Antibody variants against malonate decarboxylase acyl carrier protein

An arginine on a loop of the malonate decarboxylase acyl carrier protein from Pseudomonas fluorescens meets both chains of the antibody Fv examined here. Beside it lie strands that display leucines among acidic side chains, and a helix that offers a pair of glutamates.

Target sequence: METLSFEFPAGQPGRGRALVGCVGSGDLEVLLEPGQPGKLSIQVQTSVNGSASRWQHLFERLFDGQTPPALLIDIHDFGATPGVVRLRLEQGFEEIGHD

Starting antibody: VH: QVQLVQSGAEVKKPGASVKVSCKGSGYNFARYFMHWVRQAPGQRLEWIGEIRPSRGRIKYNQKFKGRVTLTVDISASTAYMELSSLRSEDTAVYYCARFDIHSNKSYEDIWGQGTLVTVSS VL: DVVMTQSPLSLPVTPGEPASISCRSSQSFLKSKGYYALNWYLQKPGQSPQLLIYGASNRASGVPDRFSGSGSGTDFTLKISRVEAEDVGVYYCMQATPLPNTFGQGTKVEIK

Predicted starting complex, target first:
Amino acid sequence: METLSFEFPAGQPGRGRALVGCVGSGDLEVLLEPGQPGKLSIQVQTSVNGSASRWQHLFERLFDGQTPPALLIDIHDFGATPGVVRLRLEQGFEEIGHD
Amino acid sequence: QVQLVQSGAEVKKPGASVKVSCKGSGYNFARYFMHWVRQAPGQRLEWIGEIRPSRGRIKYNQKFKGRVTLTVDISASTAYMELSSLRSEDTAVYYCARFDIHSNKSYEDIWGQGTLVTVSS
Amino acid sequence: DVVMTQSPLSLPVTPGEPASISCRSSQSFLKSKGYYALNWYLQKPGQSPQLLIYGASNRASGVPDRFSGSGSGTDFTLKISRVEAEDVGVYYCMQATPLPNTFGQGTKVEIK
């Protein structure tokens, strides 16, 4: 397992918390919590070594041209595809009332 | 069957510390937050704090400012709450409770049996 | 902190009759899209609390359908359509969105 950290500009803190996804091959677990204003912080623990640039590019595309809520996001990944990662993040944002 | 079993009653003097254990069984211990809640005699329930075992994330009620410490031992499926600098008003039953936030949930669904902590001189 | 206020604090009931408990919050604790993490617990004499209602209106697994919850904003209600002897105890409302999570004072339900 490899641990990666990412930060992005953000707006106001998100509301509430959400835990989505599951521990299983090809999926991920995502916890979202309110963060410090102006900062979206993401920590990824992944079973796929050497994937830092893939995670960076995925997040850059997800937040391109947007101002996401300020959150602390914890991801526990078991080899999810970019589509599954996006789905779980969108589920989490929906549960905390964003989008 | 899902179960939380707590350590036995404690009698302490003011200024001492107490450490209460809470062993979970019958579920994936690491996937749920553990909440700690207390109830002084004849009083309402009071949230002390929470810990997420898998990632070590902890939140405390500010009322307990630096007196409470939550820890876990994942391999033993056990959570611990330590309360220091005990006062007579800390006399209460202390509960651990599994907190479920999956699928837009937000509640304590399984409670331990409670641990009476008595603080007297 | 969000203050939760219950009324009545004592509720003597006759078996077979309905009962209603009110819970009011000092401020809104809306999570998302009309969802309120407003829970109801029953603490029977000598026991730990047990979950009855979550999300203001959803019954927990194994809870009889005589229990129902409702409300939004700052005003919430637990109803028991026909009180039974095993329903005695102290009922607590609890909000679970902003930290610290907070409980009401409790409503003691007893058979008169």
């Amino acid at each position: 397992m490899e641990t990666l950290s990412f930060e992005f500009p953000a707006g106001q803190p998100g509301r509430g918390r959400a835990l989505v996804g599951c521990v299983g091959s090809g999926d991920l677990e995502v916890l979202l919590e309110p963060g410090q204003p102006g900062k979206l912080s993401i920590q990824v623990q992944t079973s796929v070594n050497g994937s830092a640039s893939r995670w960076q590019h995925l997040f850059e595309r997800l937040f391109d041209g947007q101002t996401p809520p300020a959150l602390l996001i914890d991801i526990h990944d078991f080899g999810a595809t970019p589509g599954v990662v996006r789905l779980r993040l969108e589920q989490g944002f929906e549960e905390i009332g964003h989008d | 069957q899902v179960q939380l079993v707590q350590s036995g009653a404690e009698v302490k003097k003011p200024g001492a510390s107490v450490k209460v254990s809470c062993k979970g069984s019958g579920y994936n211990f690491a996937r749920y937050f553990m909440h700690w809640v207390r109830q002084a005699p004849g009083q309402r329930l009071e949230w002390i704090g929470e810990i997420r075992p898998s990632r070590g994330r902890i939140k405390y009620n500010q009322k307990f400012k630096g007196r409470v410490t939550l820890t876990v031992d994942i391999s033993a499926s056990t959570a611990y709450m330590e309360l220091s600098s005990l006062r007579s008003e800390d006399t209460a039953v202390y509960y651990c409770a599994r907190f479920d936030i999956h699928s837009n949930k937000s509640y304590e669904d399984i409670w331990g049996q409670g641990t009476l902590v008595t603080v007297s001189s | 902190d969000v203050v939760m206020t219950q009324s009545p604090l004592s509720l003597p009931v006759t078996p077979g009759e309905p009962a209603s408990i009110s819970c009011r919050s000092s401020q809104s604790f809306l999570k998302s899209k009309g969802y309120y993490a407003l829970n109801w617990y029953l603490q029977k004499p000598g026991q730990s609390p047990q979950l009855l209602i979550y999300g203001a209106s959803n019954r927990a697994s194994g809870v009889p359908d005589r229990f129902s919850g409702s409300g939004s904003g700052t005003d919430f209600t637990l109803k028991i359509s026909r009180v039974e002897a095993e329903d005695v105890g102290v009922y607590y409302c609890m909000q679970a969105t902003p930290l610290p999570n907070t409980f009401g004072q409790g409503t003691k339900v007893e058979i008169k």

All structures and binding effects described here are computed with a model, and none is measured. Antibody residues are labelled VH or VL, and the rest belong to the target. Numbering is sequential along each chain.

At the start, that arginine, Arg17, forms a salt bridge with VH Glu50 and rests against VH Phe33, while VH arginines pair with Glu29, Glu33 and Asp74. Each candidate is made from the running best and compared with it.

1. Q: VH Asn104 lies against Glu95 and hydrogen-bonds to it through its own backbone. What does arginine in its place do? A: Predicted binding is essentially unchanged, so the starting design stays. Arginine makes the same contacts but no salt bridge, which may be why its charge adds nothing.

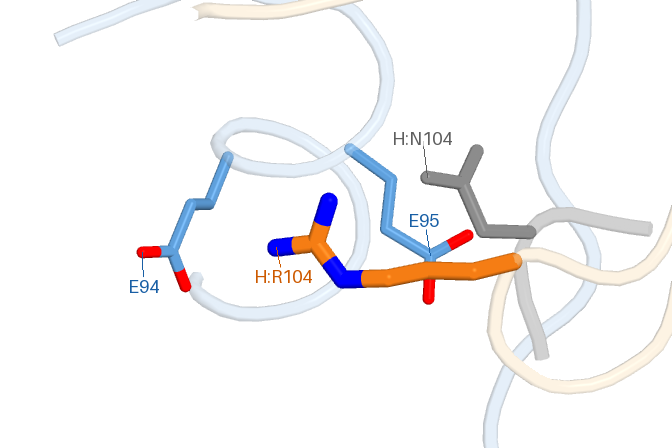
Arginine (orange) in place of VH Asn104 (gray), with the target's Glu94 and Glu95 in blue. In every panel, a dashed line is a polar contact in that particular model; the discussion ignores those that don't recur across predictions.

2. Q: What about alanine in place of VH Asn104, the same neighbor of Glu95? A: Computed binding goes down sharply, and the change is dropped. The model no longer places the antibody reliably. Alanine has the same backbone, so the side chain presumably matters, perhaps by supporting the loop against Glu95.

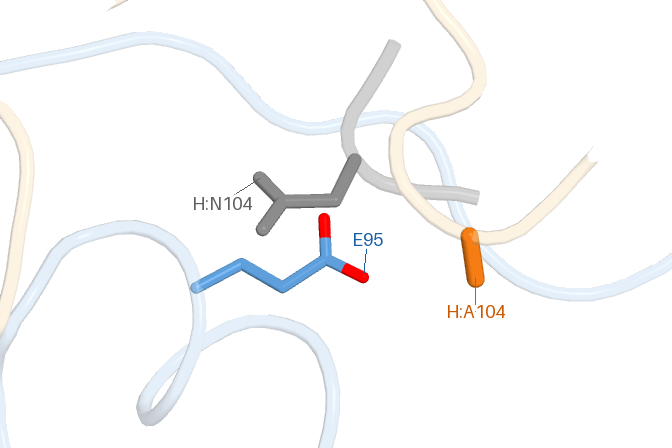
Alanine in place of VH Asn104 near Glu95, with the old antibody laid onto the new pose.

3. Q: VH Ile101 touches Leu19, while VL Pro98 has no lasting target contact. What comes of leucine in place of the first and glutamate in place of the second? A: Predicted binding is improved, and both enter the running best. The leucine spans Arg17, Ala18 and Leu19, whereas the glutamate finds no steady partner. Broader packing is a plausible reason, though neither change is tested alone.

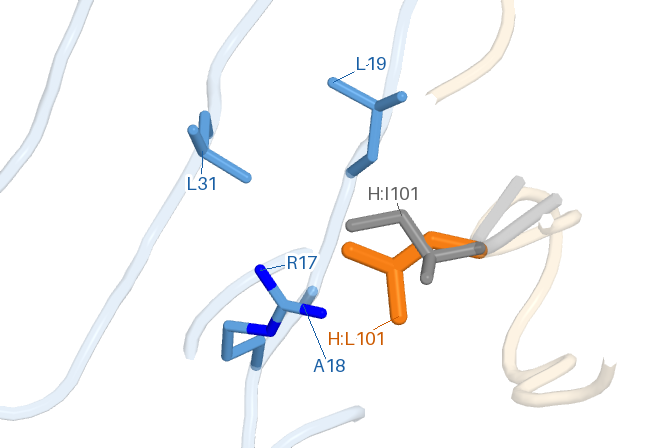
Leucine in place of VH Ile101, with Arg17, Ala18, Leu19 and Leu31.

4. Q: How does the antibody fare with asparagine in place of VL Lys31, which hydrogen-bonds to the backbone of Arg17? A: Computed binding holds level, and lysine stays. Asparagine only grazes Arg15 and Gly16, but a new backbone hydrogen bond between VL Ser32 and Arg15 may help compensate.

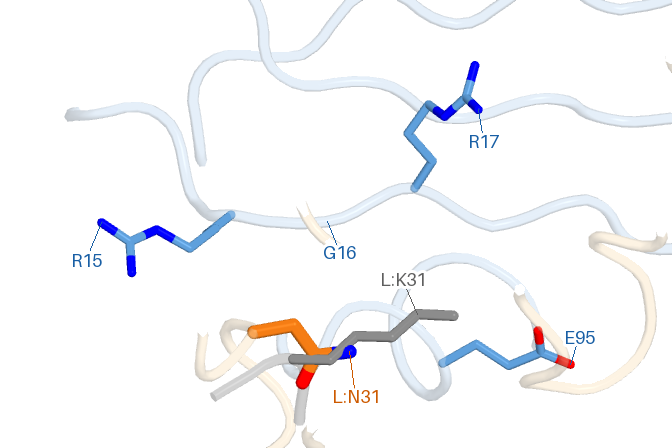
Asparagine in place of VL Lys31, with Arg15, Gly16, Arg17 and Glu95.

5. Q: VL Phe29 makes no consistent contact with the target. What happens with leucine in its place? A: Predicted binding is probably reduced, so the change is set aside. Leucine brushes Arg15, while VH Arg57 loses its salt bridge to Glu33 and VL Lys31 its hydrogen bond to Arg17. Any cost may therefore be indirect.

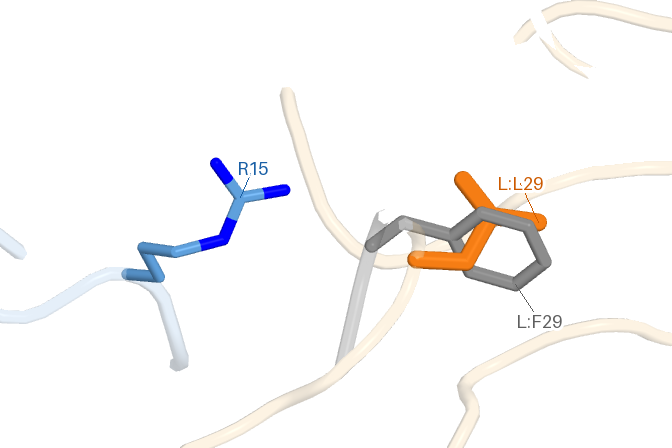
Leucine in place of VL Phe29, with Arg15.

6. Q: What is the effect of glycine in place of VH His102, which leans on Leu19? A: Predicted binding is about the same, and histidine remains. Glycine hardly reaches Leu19 or Glu95, but VL Ser32 and VL Lys33 settle against the helix glutamates. Either the ring contributes little or these contacts offset its loss.

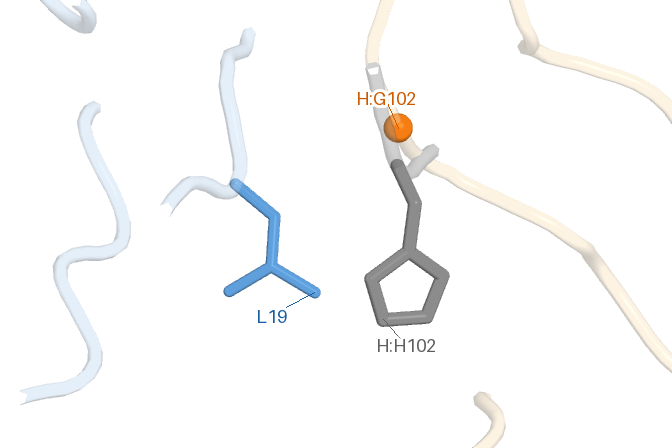
Glycine in place of VH His102, with Leu19.

7. Q: VL Thr97 only skims Gly16. How does leucine do in its place? A: Computed binding goes up slightly, giving a new running best. Leucine lies against Arg15 and Gly16, and VL Gln27 gains a hydrogen bond to Arg15. The longer nonpolar side chain seems to close a gap beside the target's loop.

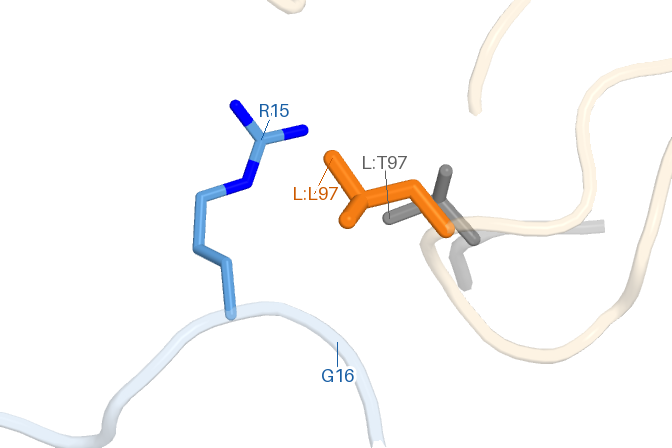
Leucine in place of VL Thr97, with Arg15 and Gly16.

8. Q: What follows from tyrosine in place of VL Asn101, which has no steady partner on the target? A: The change is predicted to stabilize the complex slightly and is carried forward. Tyrosine hydrogen-bonds to Arg17, probably because its ring holds a polar group farther out than asparagine can. The bond from VL Gln27 to Arg15 is lost.

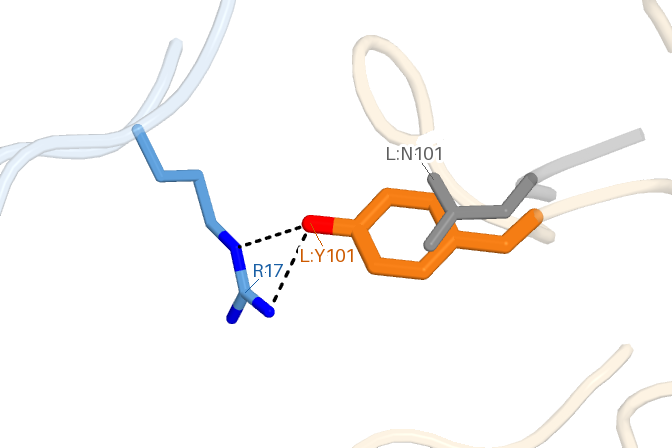
Tyrosine in place of VL Asn101, with Arg17.

9. Q: VH Asn104 still rests on Glu95 and bonds to it. What does arginine in its place do in this updated antibody? A: Computed binding barely moves, and asparagine stays. Arginine preserves both contacts, again without a salt bridge, and the gains and losses elsewhere appear to cancel.

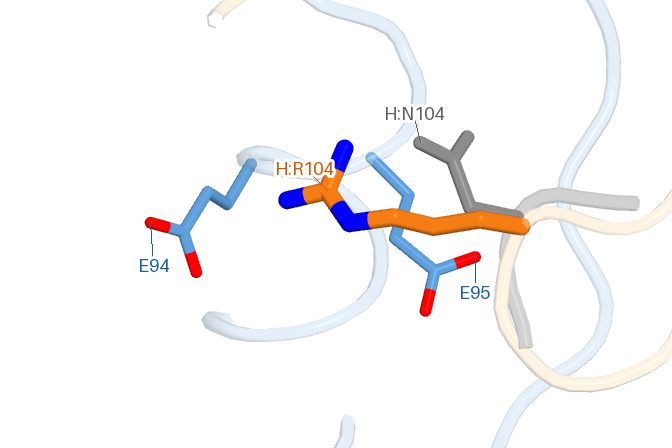
Arginine in place of VH Asn104, with Glu94 and Glu95.

10. Q: VH Glu50 pairs with Arg17 but also sits near the like-charged Glu33. What happens with alanine in its place? A: This is predicted to impair binding severely, so glutamate is retained. No dependable arrangement of the complex emerges. The salt bridge to Arg17 is likely worth much more than any relief from repulsion.

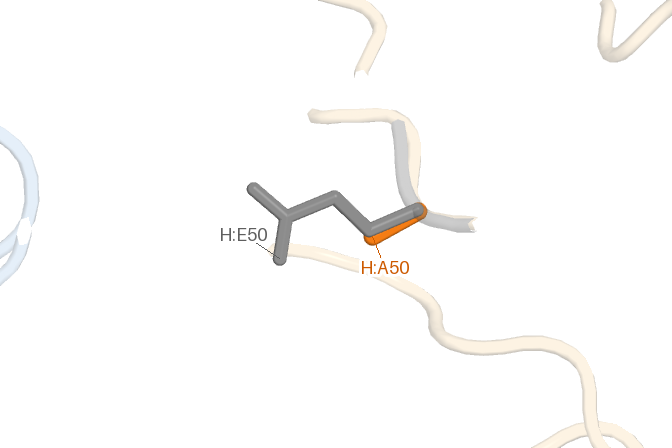
Alanine in place of VH Glu50, with the old antibody laid onto the new pose.

11. Q: What about tyrosine in place of VH Arg52, which forms salt bridges with Glu29 and Asp74 and touches Leu31? A: Predicted binding is greatly reduced, and the change is dropped. Tyrosine meets Leu19 and hydrogen-bonds to Glu29, but the antibody shifts and VH Phe33 leaves Leu31. The lost salt bridges, the shift or both could be responsible.

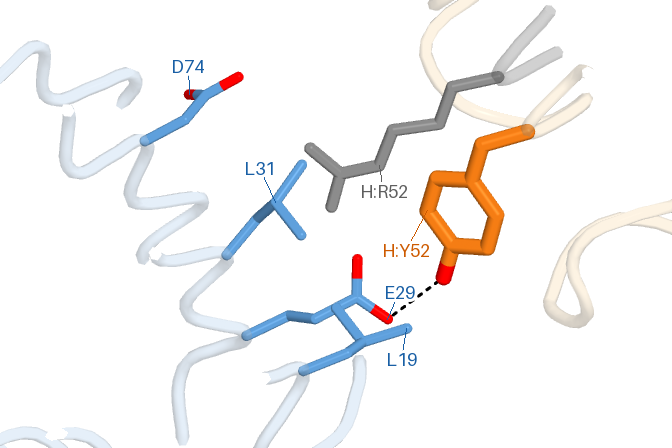
Tyrosine in place of VH Arg52, with Leu19, Glu29, Leu31 and Asp74.

12. Q: VL Phe29 still lacks a steady target contact. How does leucine in its place fare now? A: Computed binding goes up, and leucine joins the running best. It has no lasting contact either, although VL Gln27 regains its hydrogen bond to Arg15. The contacts do not clearly explain the contrast with candidate 5; the VL changes adopted since may alter how this loop sits.

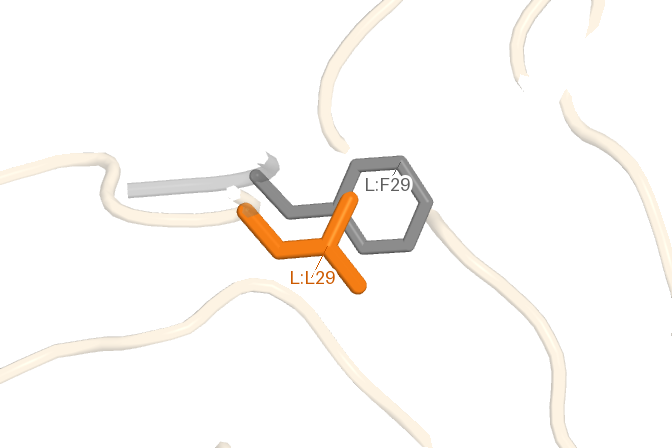
Leucine in place of VL Phe29, with no target residue close enough to draw.

13. Q: What does phenylalanine do in place of VH Arg52, the partner of Glu29, Asp74 and Leu31? A: It is predicted to improve binding slightly and is kept. The ring sits on Leu19, while VH Arg31 picks up a salt bridge to Glu29, so the old charge appears replaceable. Tyrosine's trouble may have been its hydroxyl favoring a shifted pose, though that candidate also differed at VL position 29.

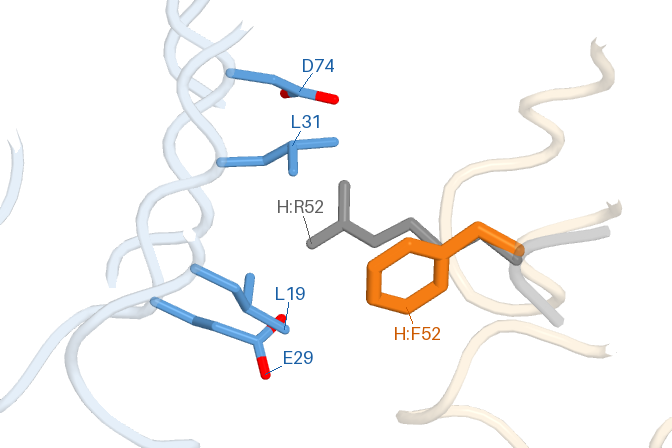
Phenylalanine in place of VH Arg52, with Leu19, Glu29, Leu31 and Asp74.

14. Q: VH Phe52 touches Leu19, and VH Leu101 covers Arg17, Ala18 and Leu19. What happens with tyrosine in place of the former and threonine in place of the latter? A: The pair is predicted to destabilize the complex, and neither is kept. Tyrosine hydrogen-bonds to Glu29, threonine touches only Arg17, and VL Tyr101 loses its bond to Arg17. Uncovering Leu19 is a likely cost, but it cannot be assigned to one change.

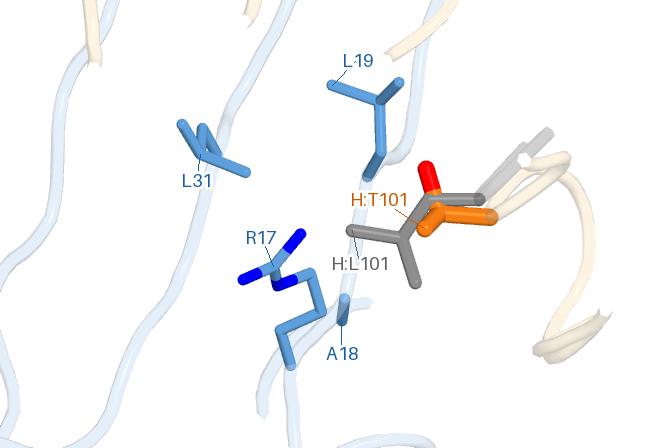
Threonine in place of VH Leu101, with Arg17, Ala18, Leu19 and Leu31.

15. Q: VH Arg31 touches Val23, pairs with Glu29 and hydrogen-bonds to His76. What comes of lysine in its place, together with threonine in place of VH Leu101, which spans Arg17 to Leu19? A: Computed binding goes down steeply, and both are discarded. Lysine keeps Val23 and Glu29 but misses His76, while threonine trades the packing for a backbone hydrogen bond with Leu19. Both losses may contribute.

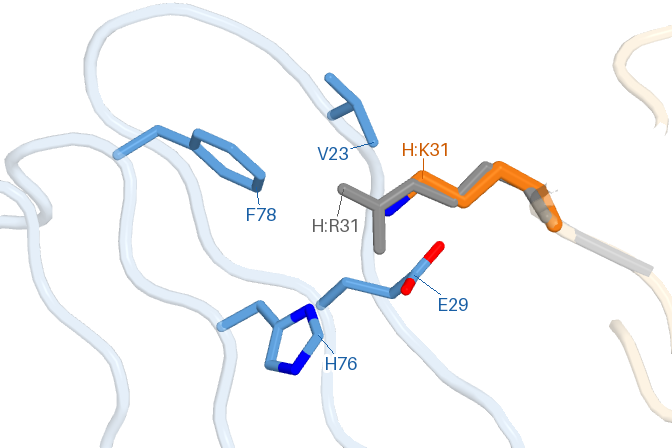
Lysine in place of VH Arg31, with Val23, Glu29, His76 and Phe78.

16. Q: By now VL Glu98 lies against Arg15 and forms a salt bridge with it. What does tyrosine in its place do? A: Predicted binding is effectively unchanged, and glutamate stays. Tyrosine scarcely meets Arg15, but the backbones of VL Leu30 and VL Lys31 gain hydrogen bonds to it, perhaps making up the difference.

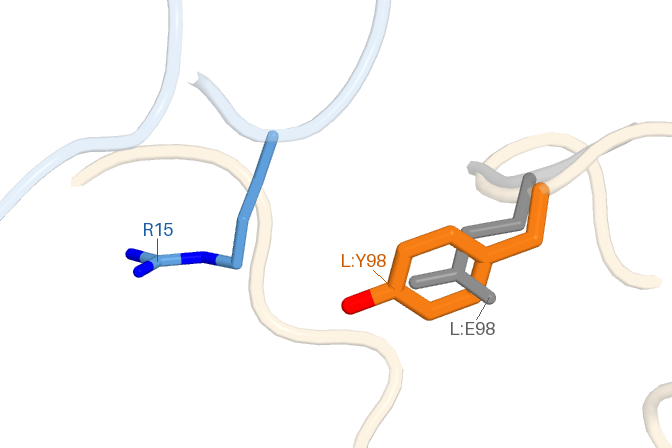
Tyrosine in place of VL Glu98, with Arg15.

17. Q: On the current running best, what is the effect of arginine in place of VH Asn104, which still packs and bonds with Glu95? A: Predicted binding is reduced, so asparagine remains. Arginine touches Glu95 but lacks the backbone hydrogen bond it kept before, and VH Leu101 comes away from Ala18 and Leu19. In this setting the longer side chain may displace the loop.

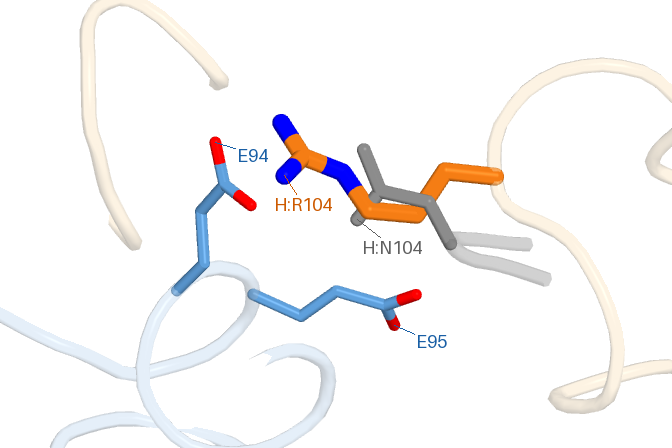
Arginine in place of VH Asn104, shown with Glu94 and Glu95.

18. Q: What happens with aspartate in place of VH Asn28, which makes no regular contact with the target? A: Computed binding goes down, and the change is not adopted. Aspartate finds no steady partner either, while VH Leu101 loses its packing against Arg17 and Ala18. Extra negative charge may suit this acidic surface poorly, but no direct contact explains the result.

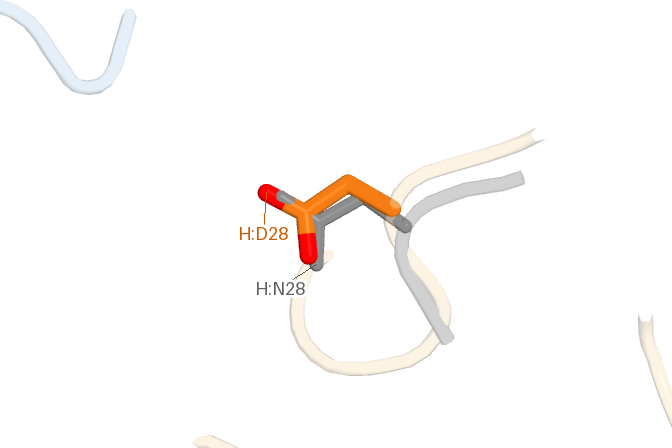
Aspartate in place of VH Asn28, with no target residue close enough to draw.

The overall best is candidate 13, which carries VH Phe52 and VH Leu101 along with VL Leu29, VL Leu97, VL Glu98 and VL Tyr101. Its predicted binding is greatly improved over the start, and its interface is modelled with confidence.

Final antibody: VH: QVQLVQSGAEVKKPGASVKVSCKGSGYNFARYFMHWVRQAPGQRLEWIGEIFPSRGRIKYNQKFKGRVTLTVDISASTAYMELSSLRSEDTAVYYCARFDLHSNKSYEDIWGQGTLVTVSS VL: DVVMTQSPLSLPVTPGEPASISCRSSQSLLKSKGYYALNWYLQKPGQSPQLLIYGASNRASGVPDRFSGSGSGTDFTLKISRVEAEDVGVYYCMQALELPYTFGQGTKVEIK

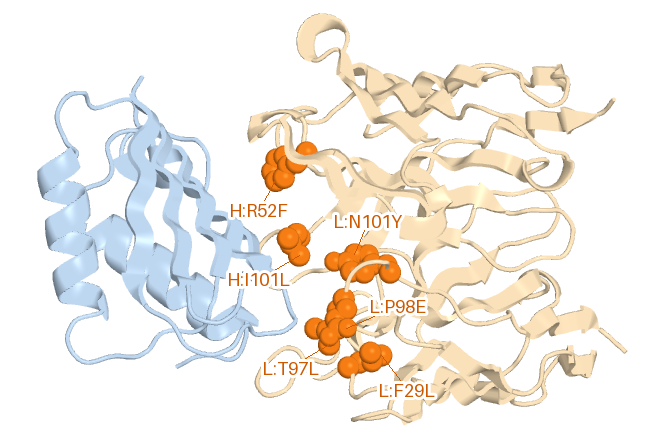
The final complex, with the target pale blue, the antibody pale orange and the side chains that differ from the start as orange spheres.

The predictions favor a binder that surrounds Arg17, with an acid at VH 50, a tyrosine's hydrogen bond from VL 101, and packing from VH Phe33 and VH Leu101. Over Leu19 they favor nonpolar side chains, phenylalanine at VH 52 and leucine at VH 101, although the latter is only ever changed as part of a pair. Leucine at VL 97 adds a little beside Arg15, and leucine at VL 29 helps only in the later setting. The best design meets the acidic strands with arginines at VH 31, 55 and 57, and Glu95 with asparagine at VH 104. VH 102, VL 31 and VL 98 each tolerate the one replacement tried.

The predictions most strongly disfavor alanine at VH 50 or VH 104, tyrosine at VH 52, and lysine at VH 31 combined with threonine at VH 101. They also argue against aspartate at VH 28 and against arginine at VH 104, which is neutral at best despite the glutamates nearby.